Client: The target is a helicase associated domain-containing protein from Prevotellaceae.

Target sequence: MTQDERWVVKWREVMDFMTVNKRRPSKFVDEERGMRNWWKHQQKLFNAGELKEERVEMFNQLLELGERYKHINQWM

Starting antibody Fv: VH: EVQLVESGGGVVQPGGSLRLSCAVSGFTPNTYSDHWVRQAPGKGLDWVSLIEPTGGSTYYADSVKGRFTISRDSSKNSLYLQMNSLRTEDTALYYCAKREGERVGILVRVSEIWGQGTMVTVSS VL: DIQMTQSPSSLSASVGDRVTITCRASQSIVFLLNWYQQKPGKAPKLLIYVANKLESGVPSRFSGSGSGTDFTLTISSLQPEDFATYYCQQSFSTPRTFGPGTKVDIK

Computed backbone of the complex, before any changes:
């Protein structure tokens, strides 16, 4: 599996998680910490303008979905 | 406003060389990849090359690999395509294209800007 | 390398018609497919990216769909300014490849 394929698989995993659970992945849940850490890493690259351009539009979709659910995850 | 102007095209014999330039006017602080795309007269679009904004990794179409070199000079705000060992099938209008990001709230809107092209004719 | 095909190669249509253009990749590109419009003597214009997202300023009559290997561009009600050639392009891997184009002519 190429790096591009691996990135898309992880992106899909996070998108599917939020779609099903109606909340963002939490750093406080072991099964979710990988997704949350991946998100944080991508966010740093995104903010620095260093995320690959193909990934920028997909990351925009992830951010939009995350905004929908940001206030539902009250457990921090 | 960002504008792209290609130059350096011309008529050359097979085996010859040309260097295309793409001058960028306007400021682009969040530049993504830069591309060369060509179009033979009456034909479709043919992707040629890209250079990544960070690290400067370069990628080429198989038909030009080893003969063409893409480069960027940030001090001159310019993109280049060095074309060596030219062939008649390289005859085309050569466009440069830039992708840029603009922060819009929490998102980055990506847009794409094209020049008007510079003509390269390779003939005996 | 990923090869792209388009169907039809050309079509004739009237203003107001619904137009559908298809694009097929030789292997999965997930949804990393762009659609471009080009009018004679002009540079290409990006219409749709990541299969189904409209570029800023593109009319809502344009839509894209598909994933994997099969993709569709739809113009819901063709307008006089839509007579052009349309290209798909995969951006999943390098070399990034264009389809051969679909010419949309006035009937």
């Amino acid at each position: 599996m190429t790096q591009d394929e691996r990135w898309v698989v992880k992106w899909r995993e996070v998108m599917d998680f939020m779609t099903v659970n109606k909340r963002r992945p939490s750093k406080f849940v072991d099964e979710e910490r990988g997704m949350r850490n991946w998100w944080k890493h991508q966010q740093k690259l995104f903010n620095a303008g260093e995320l690959k351009e193909e990934r920028v539009e997909m990351f925009n979709q992830l951010l939009e979905l995350g905004e929908r659910y940001k206030h539902i995850n009250q457990w921090m | 406003e960002v504008q792209l102007v290609e130059s350096g095209g011309g008529v050359v014999q097979p085996g010859g060389s040309l260097r295309l330039s793409c001058a960028v006017s306007g400021f682009t602080p969040n530049t993504y990849s830069d591309h060369w795309v060509r179009q033979a007269p009456g034909k479709g679009l043919d992707w040629v090359s890209l250079i990544e904004p960070t690290g400067g990794s370069t990628y080429y179409a198989d038909s030009v690999k080893g003969r063409f070199t893409i480069s960027r000079d940030s001090s001159k705000n310019s993109l280049y395509l060095q074309m060596n060992s030219l062939r008649t099938e390289d005859t085309a209008l050569y466009y440069c294209a830039k992708r840029e990001g603009e922060r819009v709230g929490i998102l980055v809107r990506v847009s794409e800007i094209w020049g008007q092209g510079t003509m390269v004719t390779v003939s005996s | 390398d990923i090869q792209m095909t388009q169907s039809p190669s050309s079509l004739s249509a009237s203003v107001g018609d619904r137009v559908t253009i298809t694009c097929r990749a030789s292997q999965s590109i997930v949804f990393l497919l762009n659609w471009y419009q080009q009018k004679p003597g002009k540079a290409p214009k990006l219409l749709i990216y990541v299969a189904n997202k409209l570029e800023s300023g593109v009319p809502s009559r344009f839509s894209g769909s598909g994933s994997g290997t099969d993709f569709t561009l739809t113009i819901s009600s063709l307008q006089p300014e839509d007579f052009a050639t349309y290209y798909c392009q995969q951006s999943f891997s390098t070399p990034r490849t264009f389809g051969p184009g679909t010419k949309v002519d006035i009937k």

Consultant: All structures and binding effects here are computed estimates, untested by experiment.

Client: Numbering each chain sequentially, with H: for heavy, L: for light and no prefix for the target, how does H:Asn30→Ser + H:Val104→Glu compare with the start?

Consultant: Its predicted affinity is far lower. Neither position makes steady target contact before or after, so lost contacts at these sites don't explain it. The pose shifts, perhaps because a new negative charge in CDR-H3 is unwelcome near an acidic surface. The start remains the baseline.

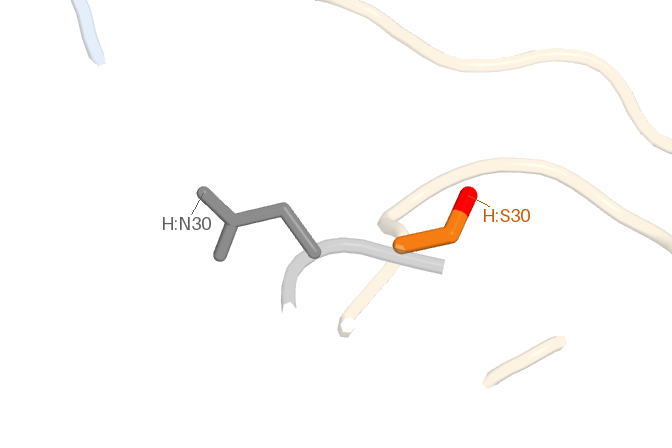
H:Asn30→Ser, with the old binder laid onto the new pose and no target residue near enough to draw; close-ups show old side chains gray, new ones orange and target residues blue. In every panel, a dashed line is a polar contact in that particular model; the discussion ignores those that don't recur across predictions.

Client: Would H:Tyr32→Leu + H:Val110→Ile bind any differently?

Consultant: Yes, more strongly in the prediction, and it becomes the baseline. In CDR-H1, leucine keeps tyrosine's packing against Glu53 and Val56 with less bulk. In CDR-H3, the longer H:Ile110 trades Val56 for Glu57. Elsewhere, L:Leu32 gains Glu54 and Glu57 and L:Lys53 forms a salt bridge with Glu64, while contacts from H:Ile106 to Leu63 and L:Val30 to Val8 disappear. The pair may let the interface settle more snugly.

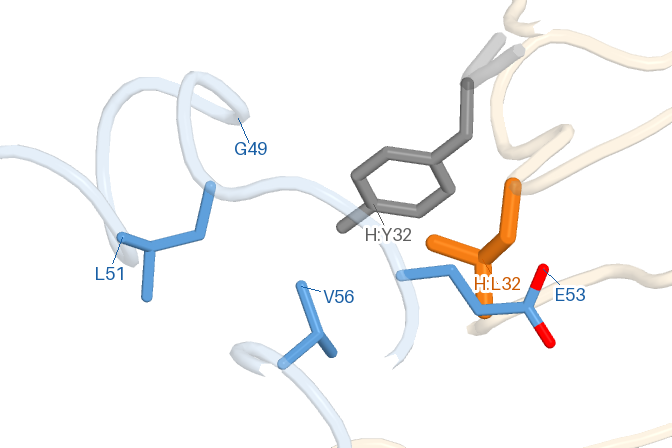
H:Tyr32→Leu with target Gly49, Leu51, Glu53 and Val56.

Client: Does binding drop with L:Phe31→Tyr + L:Val50→Trp?

Consultant: Yes, it is predicted to drop sharply. L:Phe31 in CDR-L1 rests against Trp11, Met58 and Gln61, and L:Val50 in CDR-L2 against Glu57. The variant has no reliable pose. Enlarging both side chains may crowd the interface.

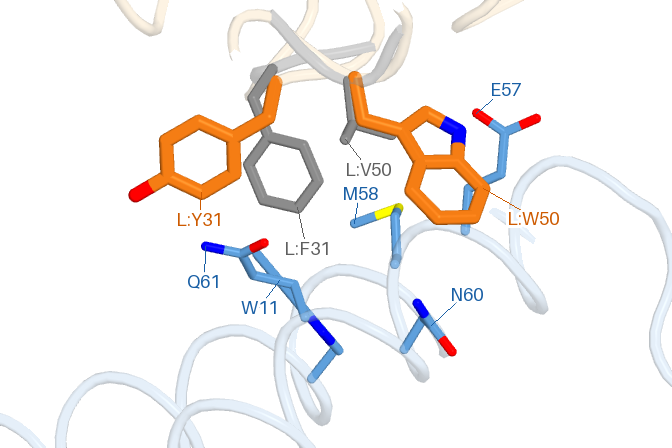
L:Phe31→Tyr + L:Val50→Trp, laid onto the earlier pose, with target Trp11, Glu57, Met58, Asn60 and Gln61.

Client: What is the consequence of H:Leu32→Trp + L:Ser91→Thr?

Consultant: Reduced binding, as modeled. Tryptophan meets Glu53 and Val56 just as leucine does, and position 91 in CDR-L3 only grazes Glu54 and Glu57 either way. The added bulk gains no partners, but the contacts don't explain the loss.

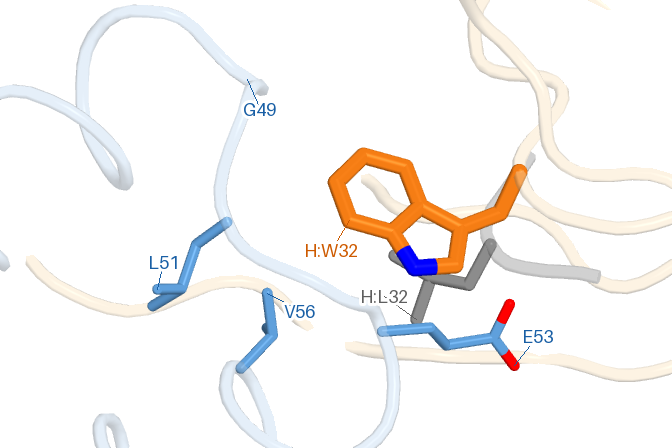
H:Leu32→Trp with target Gly49, Leu51, Glu53 and Val56.

Client: What is H:Leu32→Glu + L:Arg96→Asn likely to do?

Consultant: Likely diminish binding greatly, with no dependable pose predicted. Glutamate puts a negative charge where leucine lies against Glu53 and Val56, while asparagine removes the positive charge that pairs CDR-L3 with Glu53. Both plausibly work against this acidic patch.

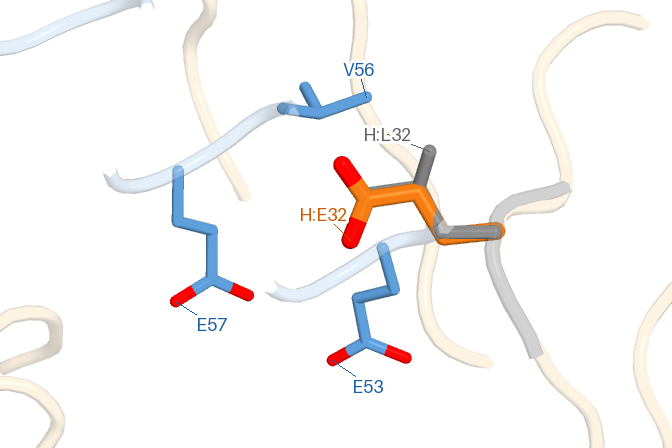
H:Leu32→Glu, laid onto the earlier pose, with target Glu53, Val56 and Glu57.

Client: Does H:Arg99→Lys + H:Arg103→Thr strengthen the hold?

Consultant: No, predicted binding gets much weaker, and the pose becomes uncertain. In CDR-H3, H:Arg99 forms salt bridges with Glu53 and Glu57, while H:Arg103 lies against Phe46 and hydrogen-bonds to Asn47. Lysine keeps the charge but lacks arginine's forked tip, and threonine is far shorter. Either could be responsible.

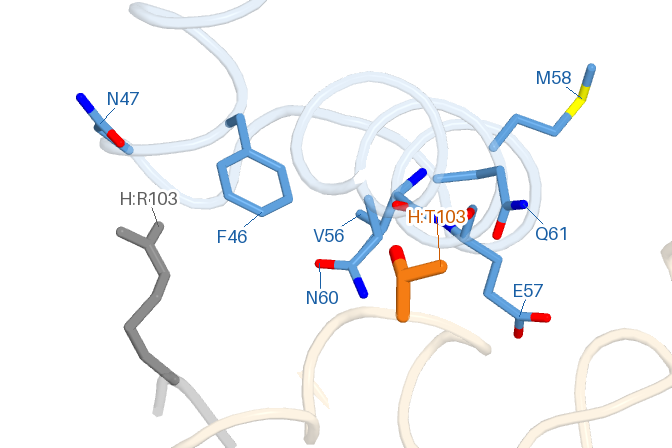
H:Arg103→Thr, laid onto the earlier pose, with target Phe46, Asn47, Val56, Glu57, Met58, Asn60 and Gln61.

Client: Imagine H:Pro53→Lys + L:Phe31→Ile. How does its affinity compare?

Consultant: It is predicted to be higher, making this the new baseline. L:Ile31 keeps Trp11 and Gln61 but gives up Met58. Position 53 in CDR-H2 has no steady contact as either residue. H:Leu32 also loses Val56, and H:Glu52 comes near the like-charged Glu54, so the contacts don't account for the gain. A more compact L:Ile31 or extra positive charge near an acidic target might help.

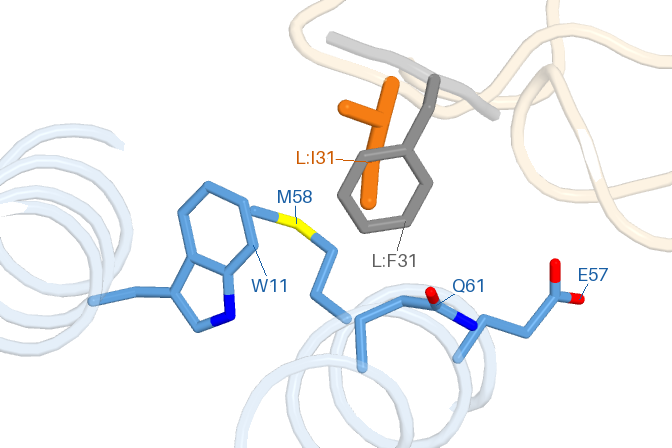
L:Phe31→Ile with target Trp11, Glu57, Met58 and Gln61.

Client: Would H:Glu52→Arg + H:Glu102→Lys change binding?

Consultant: No, essentially not in the prediction, so the baseline stays. H:Arg52 replaces the like-charge encounter with salt bridges to Glu53 and Glu54. Position 102 stays out of steady contact, and H:Arg103 loses a hydrogen bond to the Phe46 backbone. The new bridges may barely repay the cost of stripping water from charged groups.

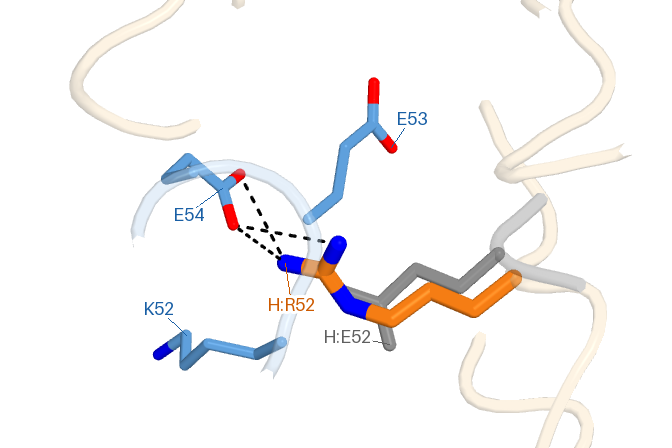
H:Glu52→Arg with target Lys52, Glu53 and Glu54.

Client: Does binding fall with L:Ile31→Trp + L:Arg96→His?

Consultant: Yes, computed binding falls steeply, and no trustworthy pose emerges. Tryptophan is much larger than the isoleucine beside Trp11 and Gln61. Histidine, shorter and mostly neutral, is unlikely to sustain arginine's salt bridges with Glu53 and Glu54. Both replacements of L:Arg96 so far accompany large losses, though each has a partner mutation.

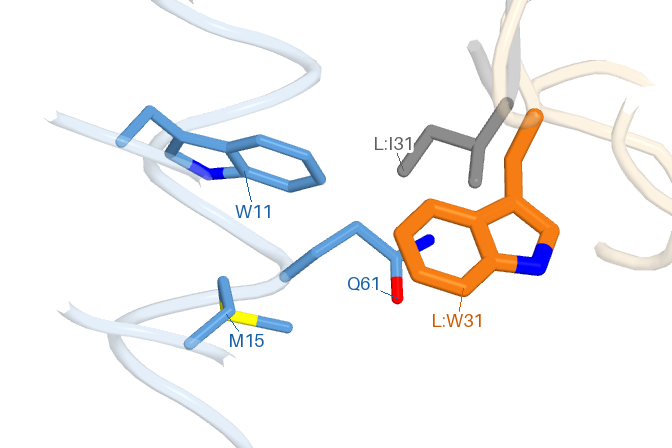
L:Ile31→Trp with target Trp11, Met15 and Gln61.

Client: How would you summarize H:Leu32→Thr + H:Thr54→Asn?

Consultant: Predicted binding is about unaltered, and neither mutation is kept. H:Thr32 still packs against Glu53 and adds a hydrogen bond to it. In CDR-H2, H:Asn54 turns a glancing contact with Gly49 into a hydrogen bond to its backbone. H:Arg99 gains packing on Glu53, but H:Arg103 loses its Phe46 hydrogen bond and L:Leu32 loses Glu57. These changes may cancel.

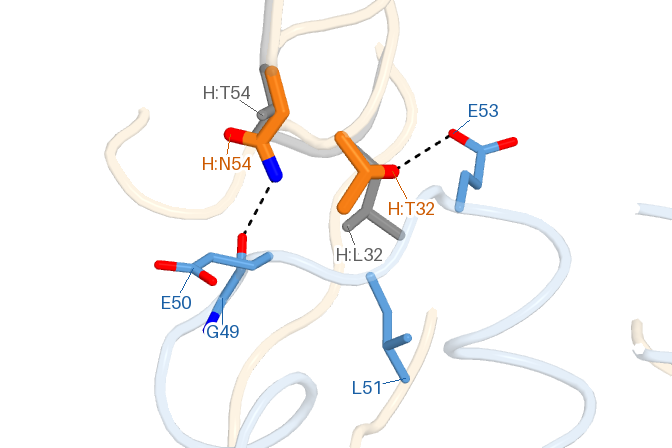
H:Thr54→Asn + H:Leu32→Thr with target Gly49, Glu50, Leu51 and Glu53.

Client: What should I expect from L:Leu32→Pro + L:Phe92→Asp?

Consultant: A large predicted loss. L:Leu32 spans Glu54, Glu57 and Met58, whereas proline meets only Gln61. In CDR-L3, aspartate gives up phenylalanine's contact with Val8. L:Ile31 also switches from Trp11 and Gln61 to Glu54 and Met58, suggesting that proline distorts CDR-L1, and the added negative charge may hurt too.

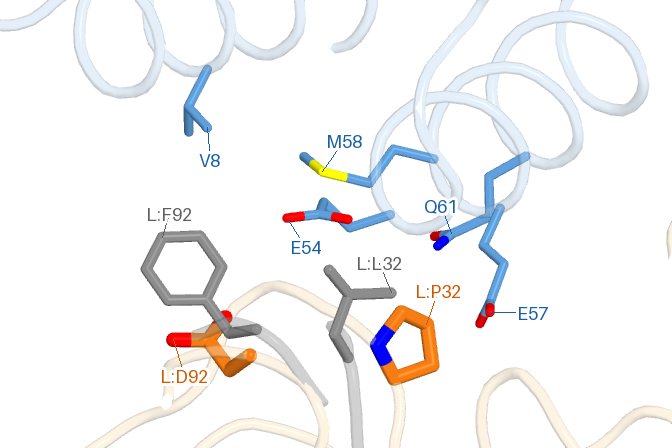
L:Leu32→Pro + L:Phe92→Asp with target Val8, Glu54, Glu57, Met58 and Gln61.

Client: Does H:Ile110→Leu + L:Phe92→His tighten binding?

Consultant: No, it weakens in the model. H:Leu110 keeps the Glu57 contact, but L:His92 leaves Val8 and only brushes Glu54, and H:Arg103 loses its Phe46 hydrogen bond. Losing nonpolar packing on Val8 is a plausible cause, though the altered branching at 110 could also matter.

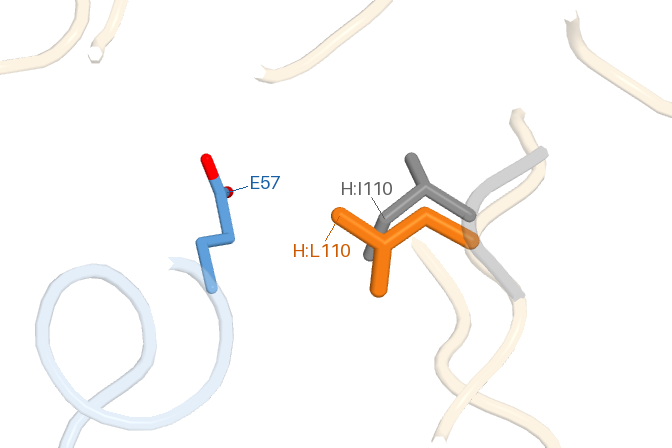
H:Ile110→Leu with target Glu57.

Client: How does H:Pro29→Leu + H:Thr54→Val compare with the baseline?

Consultant: Its predicted affinity is comparable, so the baseline stands. Position 29 in CDR-H1 makes no steady contact either way. Valine replaces threonine's hydroxyl with a methyl and packs against Glu50 instead of skimming Gly49. H:Arg103 again loses its Phe46 hydrogen bond, perhaps offsetting that.

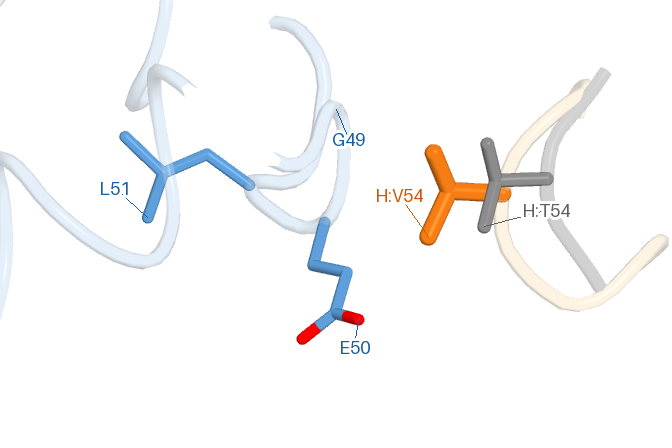
H:Thr54→Val with target Gly49, Glu50 and Leu51.

Client: Would H:Ile106→Pro + L:Ile31→Asn bind differently?

Consultant: Yes, more weakly by prediction. Proline retains the contact with Glu67 but may constrain CDR-H3. L:Asn31 hydrogen-bonds to Gln61 yet gives up packing on Trp11, and L:Leu32 loses Glu57. One polar bond may be a poor exchange for covering an aromatic ring.

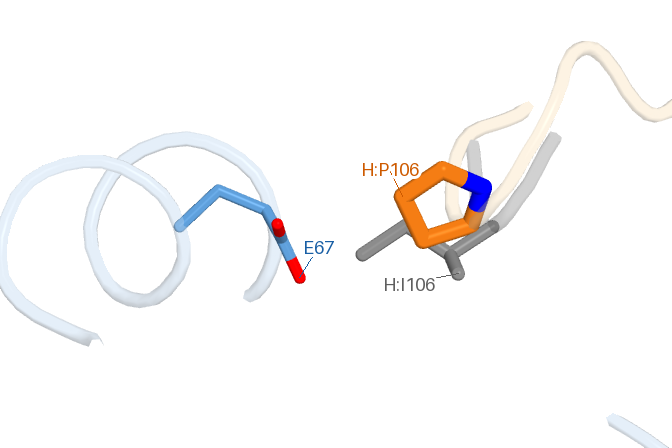
H:Ile106→Pro with target Glu67.

Client: Does binding drop with H:Thr54→Val + H:Gly101→Tyr?

Consultant: No, it is predicted to climb, and this becomes the baseline. H:Val54 now lies against both Glu50 and Leu51, while H:Tyr101 in CDR-H3 just reaches Gly49, where glycine made no steady contact. H:Leu32 regains Val56, H:Val108 trades packing on Val56 for Asn60, and H:Arg103 stops packing on Phe46. Since H:Val54 brings no gain alongside H:Leu29, tyrosine may contribute, perhaps by steadying the loop, but it is never tried alone.

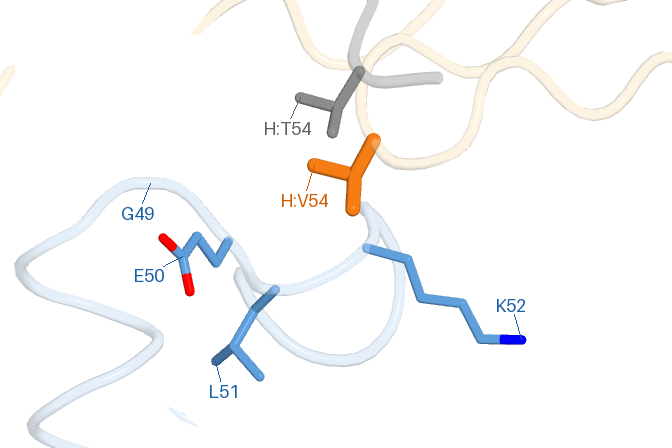
H:Thr54→Val with target Gly49, Glu50, Leu51 and Lys52.

Client: What follows from L:Ile31→Trp + L:Ser91→Thr?

Consultant: Greatly reduced binding in the prediction. Tryptophan keeps Trp11 and Gln61 and adds Met15, but neighboring L:Leu32 loses Glu54. Position 91 still only skims Glu54 and Glu57. The large ring may displace its neighbor, although both mutations also appear in earlier weakened variants, so blame is unresolved.

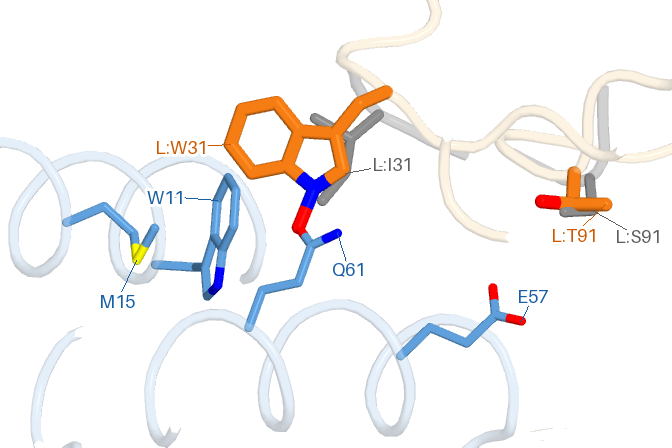
L:Ile31→Trp + L:Ser91→Thr with target Trp11, Met15, Glu57 and Gln61.

Client: What is H:Leu32→Ile + L:Phe92→Ile likely to do?

Consultant: Likely diminish binding, according to the model. H:Ile32 keeps Glu53 but loses Val56. L:Phe92 has only faint contact with Val8 and Glu54 in this baseline, and isoleucine retains just the latter. Both sites stay nonpolar, so shape or reach may be the issue.

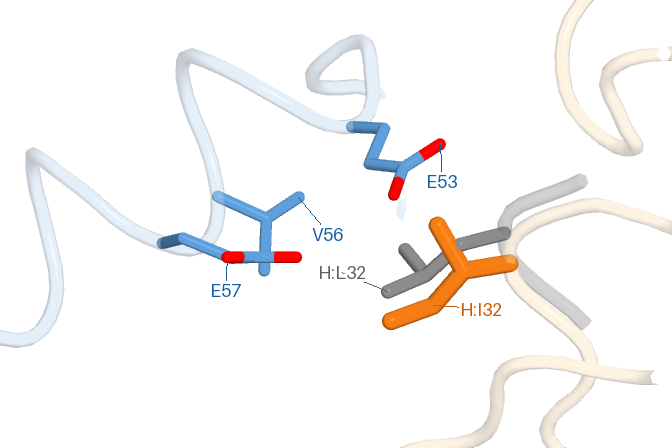
H:Leu32→Ile with target Glu53, Val56 and Glu57.

Client: Does H:Leu32→Ile + L:Leu32→Tyr strengthen binding?

Consultant: No, it is predicted to be far weaker, with no credible pose. The heavy-chain leucine packs against Glu53 and Val56, and the light-chain one against Glu54, Glu57 and Met58. H:Ile32 still allows a pose in the previous variant, which suggests that tyrosine is too bulky for the light-chain site.

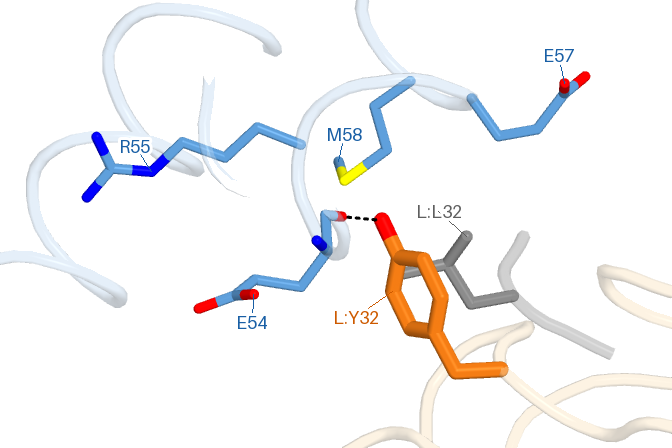
L:Leu32→Tyr with target Glu54, Arg55, Glu57 and Met58.

Client: Which design is best overall?

Consultant: The one carrying H:Tyr32→Leu + H:Pro53→Lys + H:Thr54→Val + H:Gly101→Tyr + H:Val110→Ile + L:Phe31→Ile. It is predicted to bind far better than the start, with a confidently modeled interface.

Final sequence: VH: EVQLVESGGGVVQPGGSLRLSCAVSGFTPNTLSDHWVRQAPGKGLDWVSLIEKVGGSTYYADSVKGRFTISRDSSKNSLYLQMNSLRTEDTALYYCAKREYERVGILVRISEIWGQGTMVTVSS VL: DIQMTQSPSSLSASVGDRVTITCRASQSIVILLNWYQQKPGKAPKLLIYVANKLESGVPSRFSGSGSGTDFTLTISSLQPEDFATYYCQQSFSTPRTFGPGTKVDIK

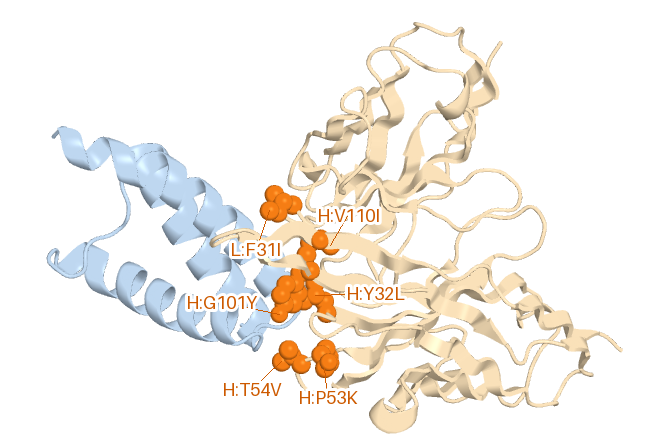
The final complex, with the target pale blue, the binder pale orange and side chains differing from the start as orange spheres.

Client: What does this target want from a binder?

Consultant: The predictions favor positive charges on its acidic helix: H:Arg99 at Glu53 and Glu57, L:Arg96 at Glu53 and Glu54, and L:Lys53 at Glu64. Hydrogen bonds run from H:Ser33 to Glu53, from H:Arg103 to the backbone of Phe46 and Asn47, and from the H:Val108 backbone to Asn60.

Around these, they favor medium-sized nonpolar side chains. H:Leu32 covers Glu53 and Val56, though threonine appears tolerable, and H:Val54 covers Glu50 and Leu51. H:Ile106, H:Leu107, H:Val108 and H:Ile110 lie along the helix from Glu57 to Glu67, with H:Val108 also reaching Phe46. L:Val30 and L:Ile31 meet Trp11, L:Leu32 spans Glu54, Glu57 and Met58, and L:Val50 meets Glu57 and Gln61. Phenylalanine fares best of the residues tried at light-chain position 92.

They disfavor variants that replace the interface arginines, add acidic residues, put proline at L:Leu32 or H:Ile106, or introduce large rings at H:Leu32, L:Ile31, L:Leu32 or L:Val50. Extra salt bridges and hydrogen bonds do not reliably improve predicted binding. Because every variant changes two residues, these single-position preferences remain inferences.